# Shaping an antibody against ribosome-binding factor A

The target is ribosome-binding factor A from a member of the Spirochaetota, possibly one domain of it: MSIREERIKKSIEKEVMNLIVNGSIKDPRVPNLLTITKVTLSKDKHYSHIYITLTGTEQAKELAVKGLNNAKGFIQLNLADKLQLRYTPKIEFRLDKFEDKAELVDELLKQISDELHNGAIKSDE

The binder is an antibody Fv, a heavy chain (HC) and a light chain (LC); its starting sequences are: VH: QVQLQQSGAELVKPGASVKLSCTPSGFSITEAYMQWVKQRPEQGLEWIGRINASGGIIKYDPKFQGKATITADTSSNTAYLQLSSLTSEDTAVYYCASKAVDKGAPLFLEYWGQGTTVTVSS VL: DIEMTQSPSSLGVSVGEKVTMSCKSSQNLVDLFSERNTLAWYQQKPGQSPKLLIYWASKRASGVPDRFTGTGSGTDFTLTISSVKAEDLAVYYCQQFYSWPLTFGAGTKLELK

Modelled complex:
């Protein structure tokens, strides 16, 4: 992973946030207040996934992702202009579900801990 | 299906101006560079310039600075090429071309219009 | 500006022959970010608009028969038609999309003998 790749990821994040904050994305499903949590680049640099989160219902989150993906052609063209890239990766927006995964991992860890505690008591026999 | 519909043939006098149009179907001009290419009779292709219709940069080949003006109207989804101070050297077919959605933002010309013939007659 | 030089300017061929044509750029066309060659090939049949054949030097556009093959890298590129058909009579242009202004080669005209 190169310094150049990290700079491009940061530039994508910055420019996408600029488009959202300044109201350039006209899809009404896209709120002005959201967070980009991660930008990835595939090894061949053909694809970039942009992970977002926002405060709201699960329906509002899903609508925001749909609205952003509806505008991806516009966003890609503006990224190409701003970053002066000869090729801008094909972008796709996704909902960041890391907090949900962390909760699932916490539940699994709690279940494993309960099983070890119960097993230690019983194995004294 | 993607198509680029261009305006009809023009017969014009030297010194006049002409404005050509190109309207894509199947995508918005805010999603792709709308580009223009000139081809004189029995000759090769010359890139004129392109526009990002969402208020972005317009670029021209220096050879067409002052000759060509590229504009766009997003409400009608139409790009325009205006040619000024016409001479016999401007007699050519003018193509609009673009790259539409879903392959990144590359600069090669995936879709081409049918071309508009401009004839400058003395 | 990047100059694109095509050779030969014309070729006479028979149906079924293998044909190669050359395109050379005045500078390296490899994009350092994507590591791809920023070169395209177009076919223009008489009376028709150009049609994209090959992009990124070697990737066939949708609907292009596999008898068309693009090869090469850097400054030297080749378009090959493995078995020419009558419908392949056209002028073939290469084009760099490395930097503005975009530039085309002068073309290679393919004619049947």
């Amino acid at each position: 992973m190169s310094i150049r790749e990290e700079r491009i990821k940061k530039s994508i994040e910055k420019e996408v946030m600029n488009l959202i904050v300044n109201g350039s994305i006209k899809d009404p499903r896209v709120p002005n207040l959201l967070t980009i949590t991660k930008v990835t680049l595939s090894k061949d640099k053909h694809y970039s996934h942009i992970y977002i989160t926002l405060t709201g219902t699960e329906q509002a989150k899903e609508l925001a992702v749909k609205g952003l993906n509806n505008a991806k052609g516009f966003i890609q063209l503006n990224l190409a202009d701003k970053l002066q890239l000869r090729y801008t990766p094909k972008i796709e927006f996704r909902l960041d579900k890391f907090e949900d995964k962390a909760e699932l991992v916490d539940e699994l860890l709690k279940q494993i801990s309960d099983e070890l505690h119960n097993g230690a008591i019983k194995s004294d026999e | 299906q993607v198509q680029l519909q261009q305006s009809g043939a023009e017969l014009v006098k030297p010194g006049a101006s002409v404005k050509l149009s190109c309207t894509p179907s199947g995508f918005s001009i805010t999603e792709a560079y709308m580009q223009w290419v000139k081809q004189r009779p029995e000759q090769g292709l010359e890139w004129i310039g392109r526009i990002n219709a969402s208020g972005g940069i317009i670029k021209y080949d220096p050879k067409f600075q002052g000759k060509a003006t590229i504009t766009a109207d997003t409400s009608s989804n139409t790009a325009y090429l205006q040619l000024s101070s016409l001479t016999s050297e401007d007699t050519a077919v003018y193509y609009c071309a673009s790259k539409a959605v879903d392959k990144g933002a590359p600069l090669f010309l995936e879709y081409w219009g049918q071309g508009t013939t401009v004839t400058v007659s003395s | 500006d990047i100059e694109m030089t095509q050779s030969p300017s014309s070729l006479g061929v028979s149906v079924g022959e293998k044909v190669t044509m050359s395109c050379k750029s005045s500078q390296n066309l490899v994009d350092l970010f994507s590591e791809r060659n920023t070169l395209a090939w177009y076919q223009q049949k008489p009376g028709q608009s150009p049609k994209l054949l090959i992009y990124w030097a070697s990737k066939r556009a949708s609907g292009v028969p596999d008898r068309f093959t693009g090869t090469g890298s850097g400054t030297d590129f080749t378009l090959t038609i493995s078995s020419v058909k009558a419908e392949d009579l056209a002028v073939y242009y290469c084009q760099q999309f490395y930097s503005w202004p975009l530039t085309f080669g002068a073309g290679t005209k393919l004619e049947l003998k």

Residues are numbered sequentially along each chain. No molecule described here has been made or tested: the structures are models, and every effect on binding is a computed prediction.

## The site

The modelled antibody sits across a target helix and a nearby loop. HC faces the helix: HC Tyr33 and HC Asn52 contact target Leu77 and Asp81, HC Arg50 forms a salt bridge with Asp81, and HC Ser54 touches Phe74 and hydrogen-bonds to Asn78. LC covers the loop around target Arg86 and Tyr87. There LC Asp31 pairs with Arg86, LC Tyr98 lies against it, and LC Arg36 bonds to the backbone of Asp44. LC Phe33 fills a largely greasy spot lined by Ile8, Leu41, Pro89 and the chain of Lys45.

## Round 1: serine in place of HC Ala105

HC Ala105 sits in CDR-H3, only lightly touching target Gln76, Ala80, Arg86 and Thr88. What does a small hydroxyl do here?

Prediction: computed binding goes up sharply, and this mutation joins the current lead. HC Ser105 hydrogen-bonds to the backbone of Arg86, while neighboring HC Gly104 gains a backbone bond with Thr88. Probably the serine adds polarity without much bulk.

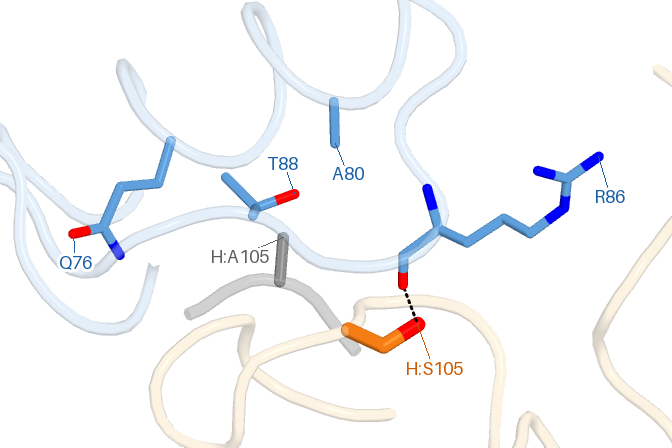
Serine in place of HC Ala105, with target Gln76, Ala80, Arg86 and Thr88; old side chain gray, new one orange, target residues blue. Each close-up shows one of several predicted models, with close polar atoms joined by dashes; a bond that most other predictions lack is treated as absent in the text.

## Round 2: glycine in place of LC Tyr98

LC Tyr98, in CDR-L3, rests its ring on target Arg86 and bonds to it through its own backbone. Can the site do without the ring?

Prediction: the mutation is expected to diminish binding, so the current lead stays. The backbone bond survives, but the side-chain contact is gone, as are the LC Asp31 salt bridge with Arg86 and a contact between HC Thr30 and Phe74. Losing the aromatic surface over Arg86 is the likely cost.

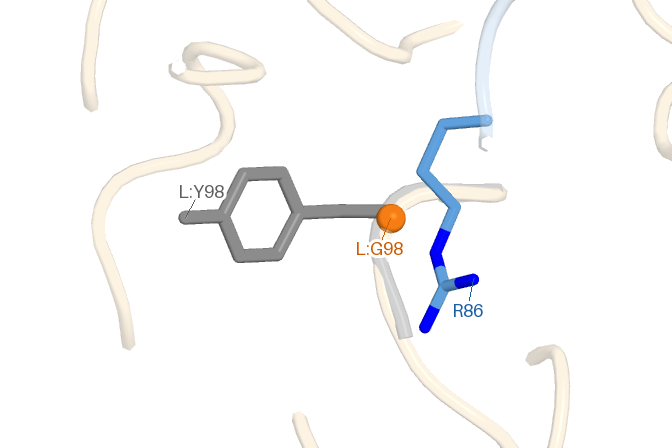
Glycine in place of LC Tyr98, beside target Arg86.

## Round 3: tyrosine in place of LC Phe33

LC Phe33, in CDR-L1, touches target Ile8, Leu41 and Lys45, and its backbone bonds to Lys45. Does an added hydroxyl suit this spot?

Prediction: the variant comes out behind, and the current lead is unchanged. LC Tyr33 meets Glu5, Ile8 and Lys45, but loses Leu41 and the backbone bond. HC Thr30 also lets go of Phe74. The lost greasy contact with Leu41 may be part of the reason.

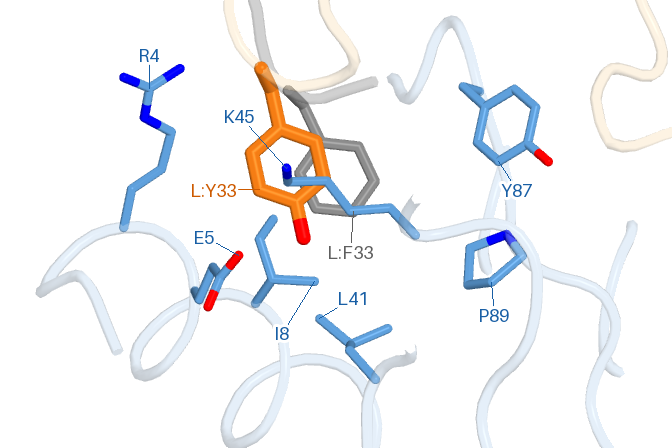
Tyrosine in place of LC Phe33, with target Arg4, Glu5, Ile8, Leu41, Lys45, Tyr87 and Pro89.

## Round 4: histidine in place of HC Arg50

HC Arg50, in CDR-H2, forms a salt bridge with target Asp81. Can histidine, shorter and often uncharged, take over?

Prediction: the complex is modelled to bind more weakly, and the mutation is dropped. HC His50 makes no lasting contact with the target. The simplest inference is that Asp81 misses its positively charged partner.

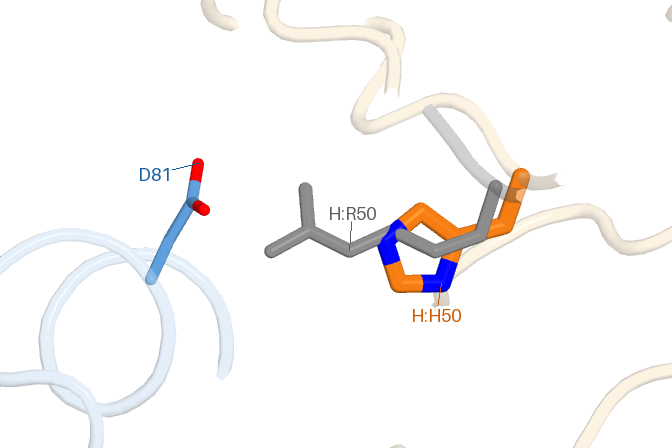
Histidine in place of HC Arg50, facing target Asp81.

## Round 5: asparagine in place of HC Ser105

HC Ser105 hydrogen-bonds to the backbone of target Arg86. Would a larger polar side chain serve as well?

Prediction: computed binding goes down, so serine remains in the current lead. HC Asn105 turns up against Leu77 instead, and the bond to Arg86 disappears. Contacts from HC Thr30 to Phe74, HC Val101 to Gln76 and HC Pro106 to Leu77 go too. Asparagine's extra size probably fits this tight spot less well.

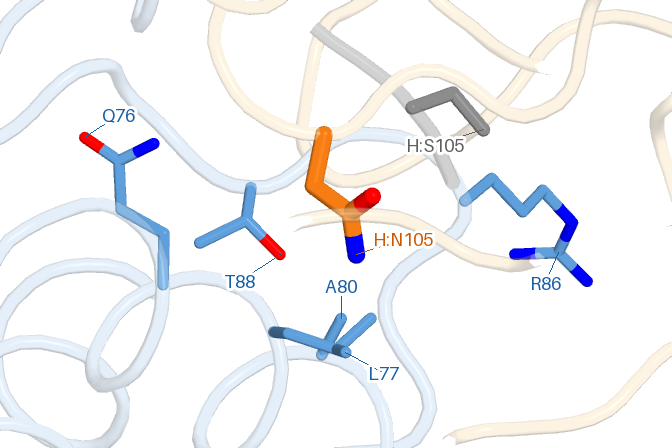
Asparagine in place of HC Ser105, with target Gln76, Leu77, Ala80, Arg86 and Thr88.

## Round 6: glycine for HC Asn52, tyrosine for HC Ser54, aspartate for HC Val101, threonine for LC Ser34

Four mutations arrive together. HC Asn52 contacts target Leu77 and Asp81, with a hydrogen bond to the latter; HC Ser54 touches Phe74 and bonds to Asn78; HC Val101 lies on Gln76; LC Ser34 lies on Tyr87. Can the interface absorb all four changes?

Prediction: the set is expected to destabilize the complex severely, and the current lead stands. The model cannot place the variant reliably, so its new contacts are unknown. Nothing here separates the four mutations, and none can be singled out for blame.

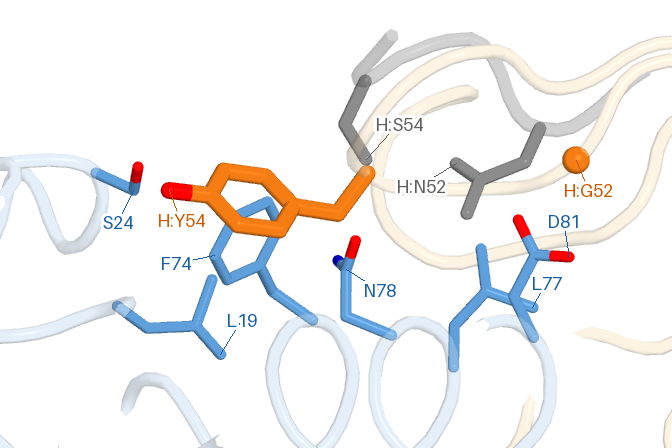
Tyrosine in place of HC Ser54 and glycine in place of HC Asn52, laid onto the earlier design's pose, with target Leu19, Ser24, Phe74, Leu77, Asn78 and Asp81.

## Round 7: alanine in place of HC Ser54

HC Ser54 touches target Phe74 and hydrogen-bonds to Asn78. How much does its hydroxyl matter?

Prediction: alanine falls behind in the computed ranking, and serine is kept. HC Ala54 still touches Phe74 but has lost the bond to Asn78. As little else changes, that bond is the likely difference.

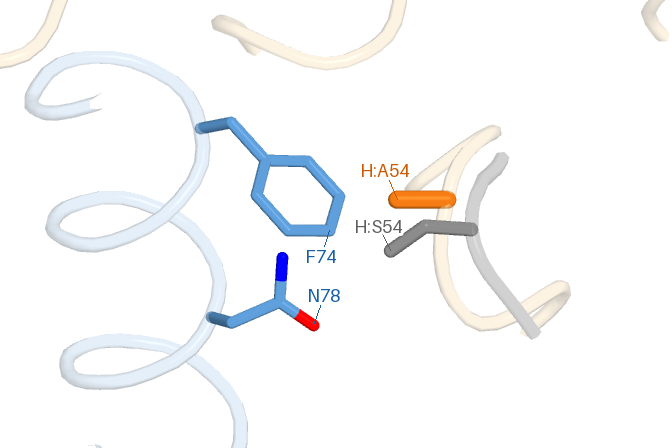
Alanine in place of HC Ser54, with target Phe74 and Asn78.

## Round 8: arginine in place of HC Leu107

HC Leu107, late in CDR-H3, only grazes target Arg86. What happens when a long, positively charged side chain goes next to another arginine?

Prediction: the mutation is modelled to boost binding, and it enters the current lead. HC Arg107 now lies against Arg86, although the two carry like charges. Charge alone would argue against this, and the contacts do not fully explain the gain.

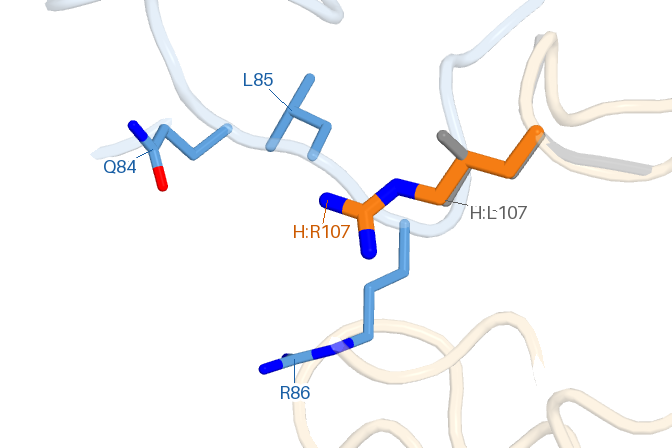
Arginine in place of HC Leu107, with target Gln84, Leu85 and Arg86.

## Round 9: methionine in place of HC Ala32

HC Ala32, in CDR-H1, sits at the margin of contact with target Leu77. Would a longer greasy side chain gain more from it?

Prediction: binding is computed to be far weaker, and alanine stays. HC Met32 touches Leu77 no more than alanine did. The contacts do not account for so large a drop.

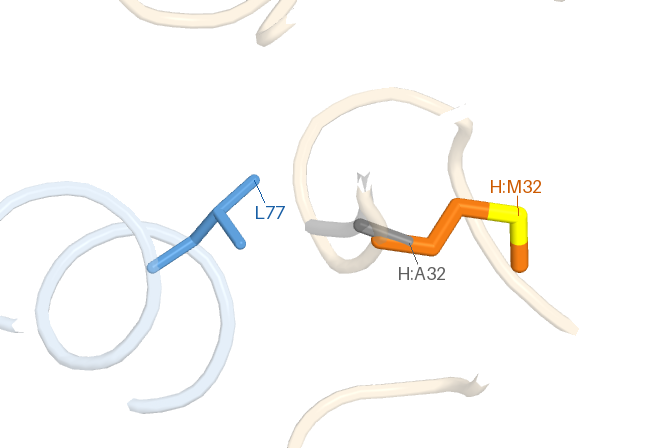
Methionine in place of HC Ala32, near target Leu77.

## Round 10: leucine in place of HC Val101

HC Val101, in CDR-H3, contacts target Gln76, Leu77 and Thr88. Does one more carbon help?

Prediction: the two designs are level in computed binding, so the current lead is retained. HC Leu101 keeps all three contacts. Elsewhere HC Arg107 gains a hydrogen bond to the backbone of Gln84, and LC Phe33 reaches Pro89. Two similar greasy side chains appear interchangeable here.

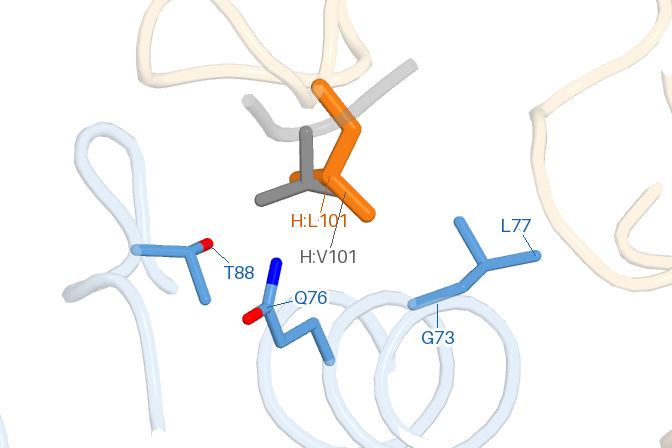
Leucine in place of HC Val101, with target Gly73, Gln76, Leu77 and Thr88.

## Round 11: leucine in place of LC Arg36

LC Arg36, in CDR-L1, hydrogen-bonds to the backbone of target Asp44 and lies along Tyr87. Can a greasy residue replace it?

Prediction: leucine is expected to weaken binding, and the current lead holds. The antibody settles in a different pose, with LC Leu36 against Leu85 and Arg86. Leucine cannot replace arginine's polar bond, a likely part of the loss.

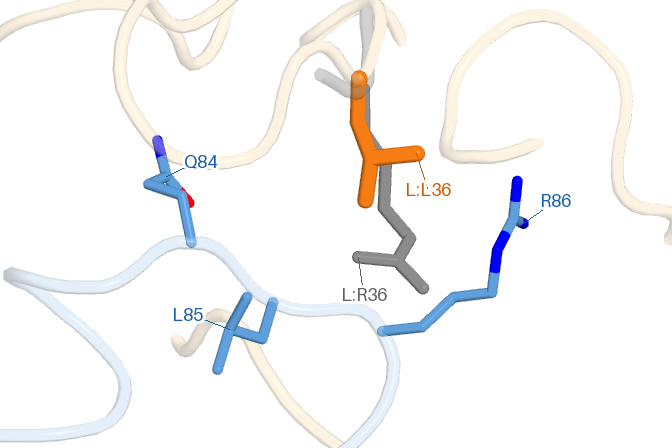
Leucine in place of LC Arg36, the old binder laid onto the new pose, with target Gln84, Leu85 and Arg86.

## Round 12: tryptophan in place of HC Arg107

HC Arg107 lies against target Arg86 despite the like charge. Would a broad aromatic ring do better?

Prediction: the variant is modelled as the weaker binder, so arginine remains. Yet HC Trp107 touches Gln84, Leu85 and Arg86 and bonds to the backbone of Leu85, while LC Phe33 also meets Leu85. More contact does not bring a better prediction here, and the contacts leave the reason open.

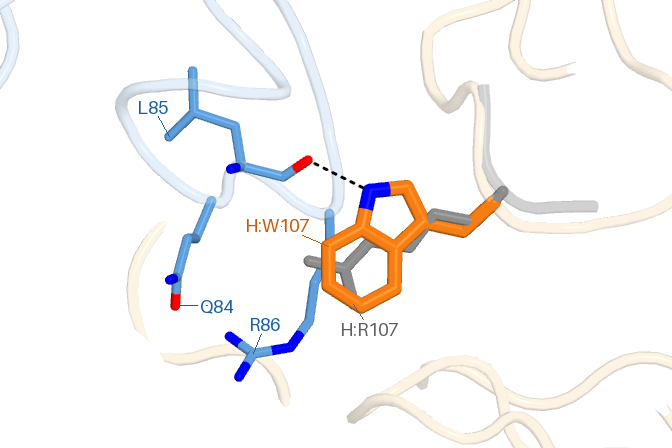
Tryptophan in place of HC Arg107, with target Gln84, Leu85 and Arg86.

## Round 13: arginine for HC Asn52, aspartate for HC Ser105, valine for HC Pro106, aspartate for LC Phe33

Another group of four. HC Asn52 contacts target Leu77 and Asp81, HC Ser105 bonds to the backbone of Arg86, and HC Pro106 lies on Leu77 and Ala80. LC Phe33 touches Ile8, Leu41 and Lys45, with a backbone bond to Lys45. Does the site tolerate the exchange?

Prediction: computed binding drops steeply, and the current lead is untouched. No reliable placement emerges. A charged aspartate looks ill-suited to the greasy spot around LC Phe33, but the four effects cannot be separated.

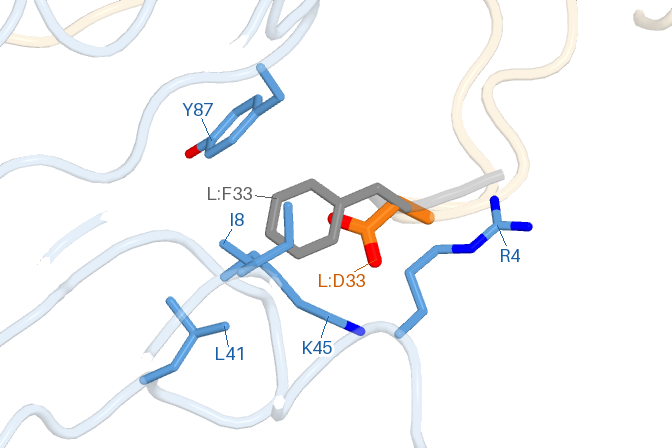
Aspartate in place of LC Phe33, laid onto the earlier design's pose, with target Arg4, Ile8, Leu41, Lys45 and Tyr87.

## Round 14: phenylalanine for HC Tyr33, alanine for HC Gly55, leucine for HC Val101, phenylalanine for LC Tyr98

HC Tyr33 touches target Leu77 and Asp81 and hydrogen-bonds to Asp81. HC Gly55 has no lasting contact, HC Val101 meets Gln76, Leu77 and Thr88, and LC Tyr98 covers Arg86 while its backbone bonds there. What do these four do together?

Prediction: the combination comes out ahead and becomes the current lead. HC Phe33 keeps both contacts but not the hydrogen bond; HC Ala55 lightly touches Asn78 and Lys82; HC Leu101 keeps only Gln76. LC Phe98 preserves both of its interactions, and LC Phe33 gains Pro89. The gain belongs to the set, since no single mutation is isolated.

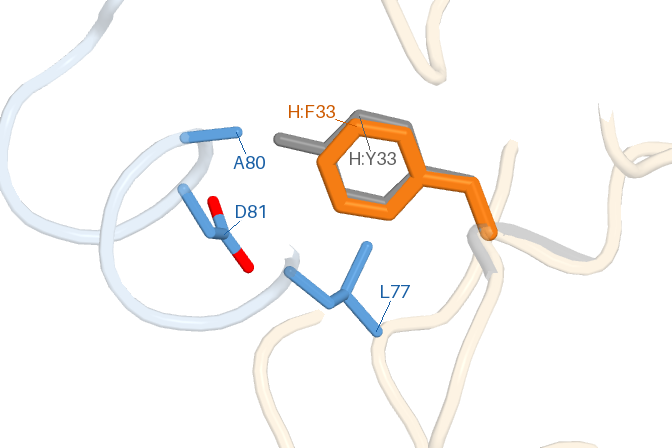
Phenylalanine in place of HC Tyr33, with target Leu77, Ala80 and Asp81.

## Round 15: tyrosine in place of LC Arg36

LC Arg36 still bonds to the backbone of target Asp44 and touches Tyr87. Is an aromatic side chain with a hydroxyl an acceptable substitute?

Prediction: the mutation is expected to destabilize the complex strongly, and arginine is kept. The pose shifts, placing LC Tyr36 on Leu85 and Arg86. Some contacts appear, including a hydrogen bond from HC Ser105 to Gln84, but HC Arg50 loses its salt bridge with Asp81, HC Glu31 leaves Gly73 and HC Asn52 leaves Leu77. Losing arginine's positive charge and reach may contribute.

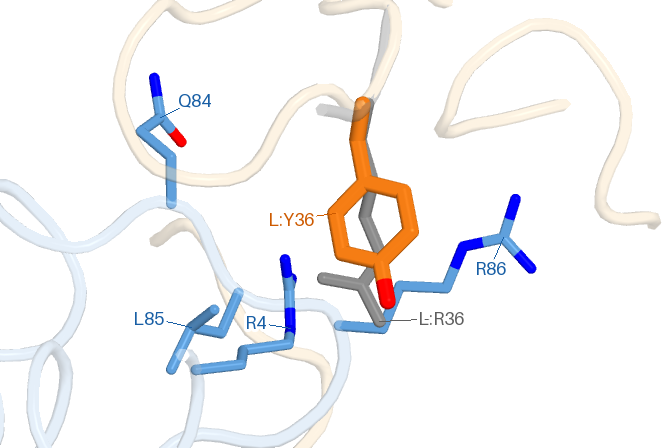
Tyrosine in place of LC Arg36, the old binder laid onto the new pose, with target Arg4, Gln84, Leu85 and Arg86.

## Round 16: alanine in place of HC Gly104

HC Gly104 shares a backbone hydrogen bond with target Thr88. Is there room for a methyl group?

Prediction: computed binding barely moves, and the current lead carries on with glycine. HC Ala104 keeps the bond and adds a contact with Tyr87. The small methyl is evidently tolerated in the model, without a clear benefit.

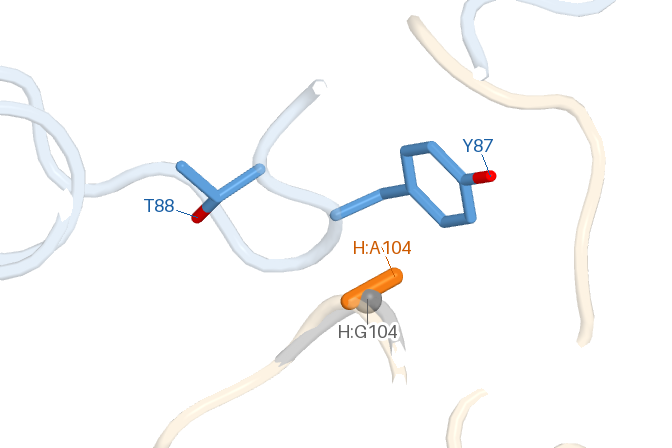
Alanine in place of HC Gly104, with target Tyr87 and Thr88.

## Round 17: tyrosine in place of LC Phe33

The mutation from round 3 returns in a changed background. LC Phe33 now touches target Ile8, Leu41, Lys45 and Pro89. Does tyrosine fare differently?

Prediction: this time the two are nearly equal, and phenylalanine stays. LC Tyr33 loses Pro89 but holds Ile8, Leu41 and Lys45. Keeping Leu41, which it lost before, may be why the penalty fades.

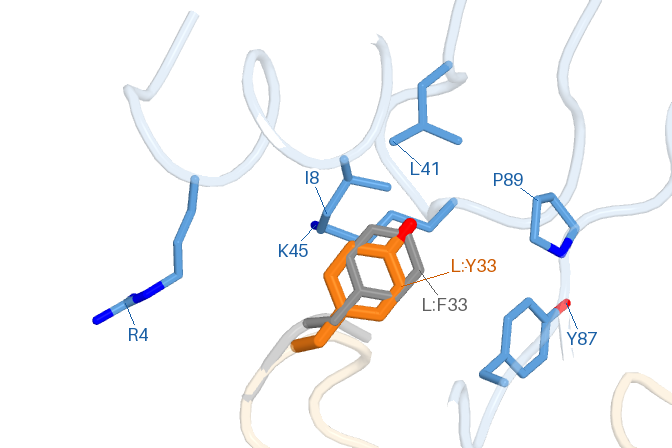
Tyrosine in place of LC Phe33, with target Arg4, Ile8, Leu41, Lys45, Tyr87 and Pro89.

## The best design

The lead set in round 14 is the overall best, and is predicted to bind far more tightly than the start. It carries HC Phe33, HC Ala55, HC Leu101, HC Ser105, HC Arg107 and LC Phe98. Its sequences are: VH: QVQLQQSGAELVKPGASVKLSCTPSGFSITEAFMQWVKQRPEQGLEWIGRINASAGIIKYDPKFQGKATITADTSSNTAYLQLSSLTSEDTAVYYCASKALDKGSPRFLEYWGQGTTVTVSS VL: DIEMTQSPSSLGVSVGEKVTMSCKSSQNLVDLFSERNTLAWYQQKPGQSPKLLIYWASKRASGVPDRFTGTGSGTDFTLTISSVKAEDLAVYYCQQFFSWPLTFGAGTKLELK

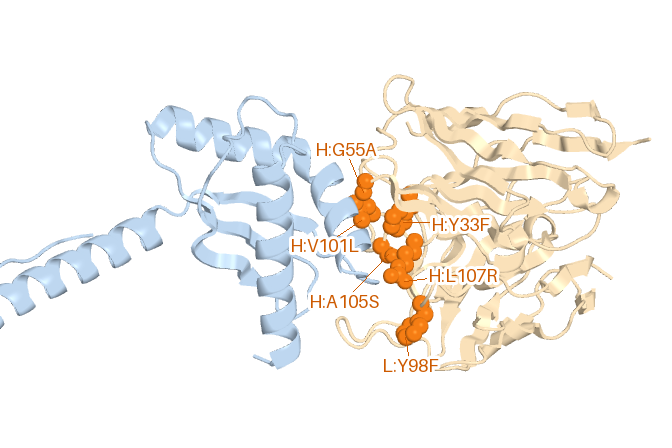
The whole final complex, target pale blue and binder pale orange, with side chains that differ from the start as orange spheres.

## What this target wants from a binder

On the helix, the predictions favor a positive charge at HC 50 to meet target Asp81, and a small hydroxyl at HC 54 to reach Asn78. HC Asn52 contacts Leu77 and Asp81, but it was changed only within groups, so its own weight is unknown. At HC 33, phenylalanine is acceptable within a winning group; whether it beats tyrosine alone is untested.

Around the loop, they favor serine at HC 105, where alanine lacks the bond to Arg86 and asparagine loses it. An aromatic ring at LC 98 suits Arg86 better than none. Arginine is preferred at LC 36, since both replacements shift the pose and weaken the prediction. Arginine also leads at HC 107, for reasons the contacts leave unclear.

LC 33 wants an aromatic side chain among Ile8, Leu41 and Lys45: phenylalanine is the safer choice, with tyrosine's cost depending on background. HC 101 accepts valine or leucine, and HC 104 accepts glycine or alanine.

The predictions advise against losing the charge at HC 50, enlarging HC 32 to methionine, or judging a mutation by its number of contacts alone. Aspartate at HC 101, HC 105 or LC 33 appears only in groups that fare badly, so caution there is reasonable but unproven.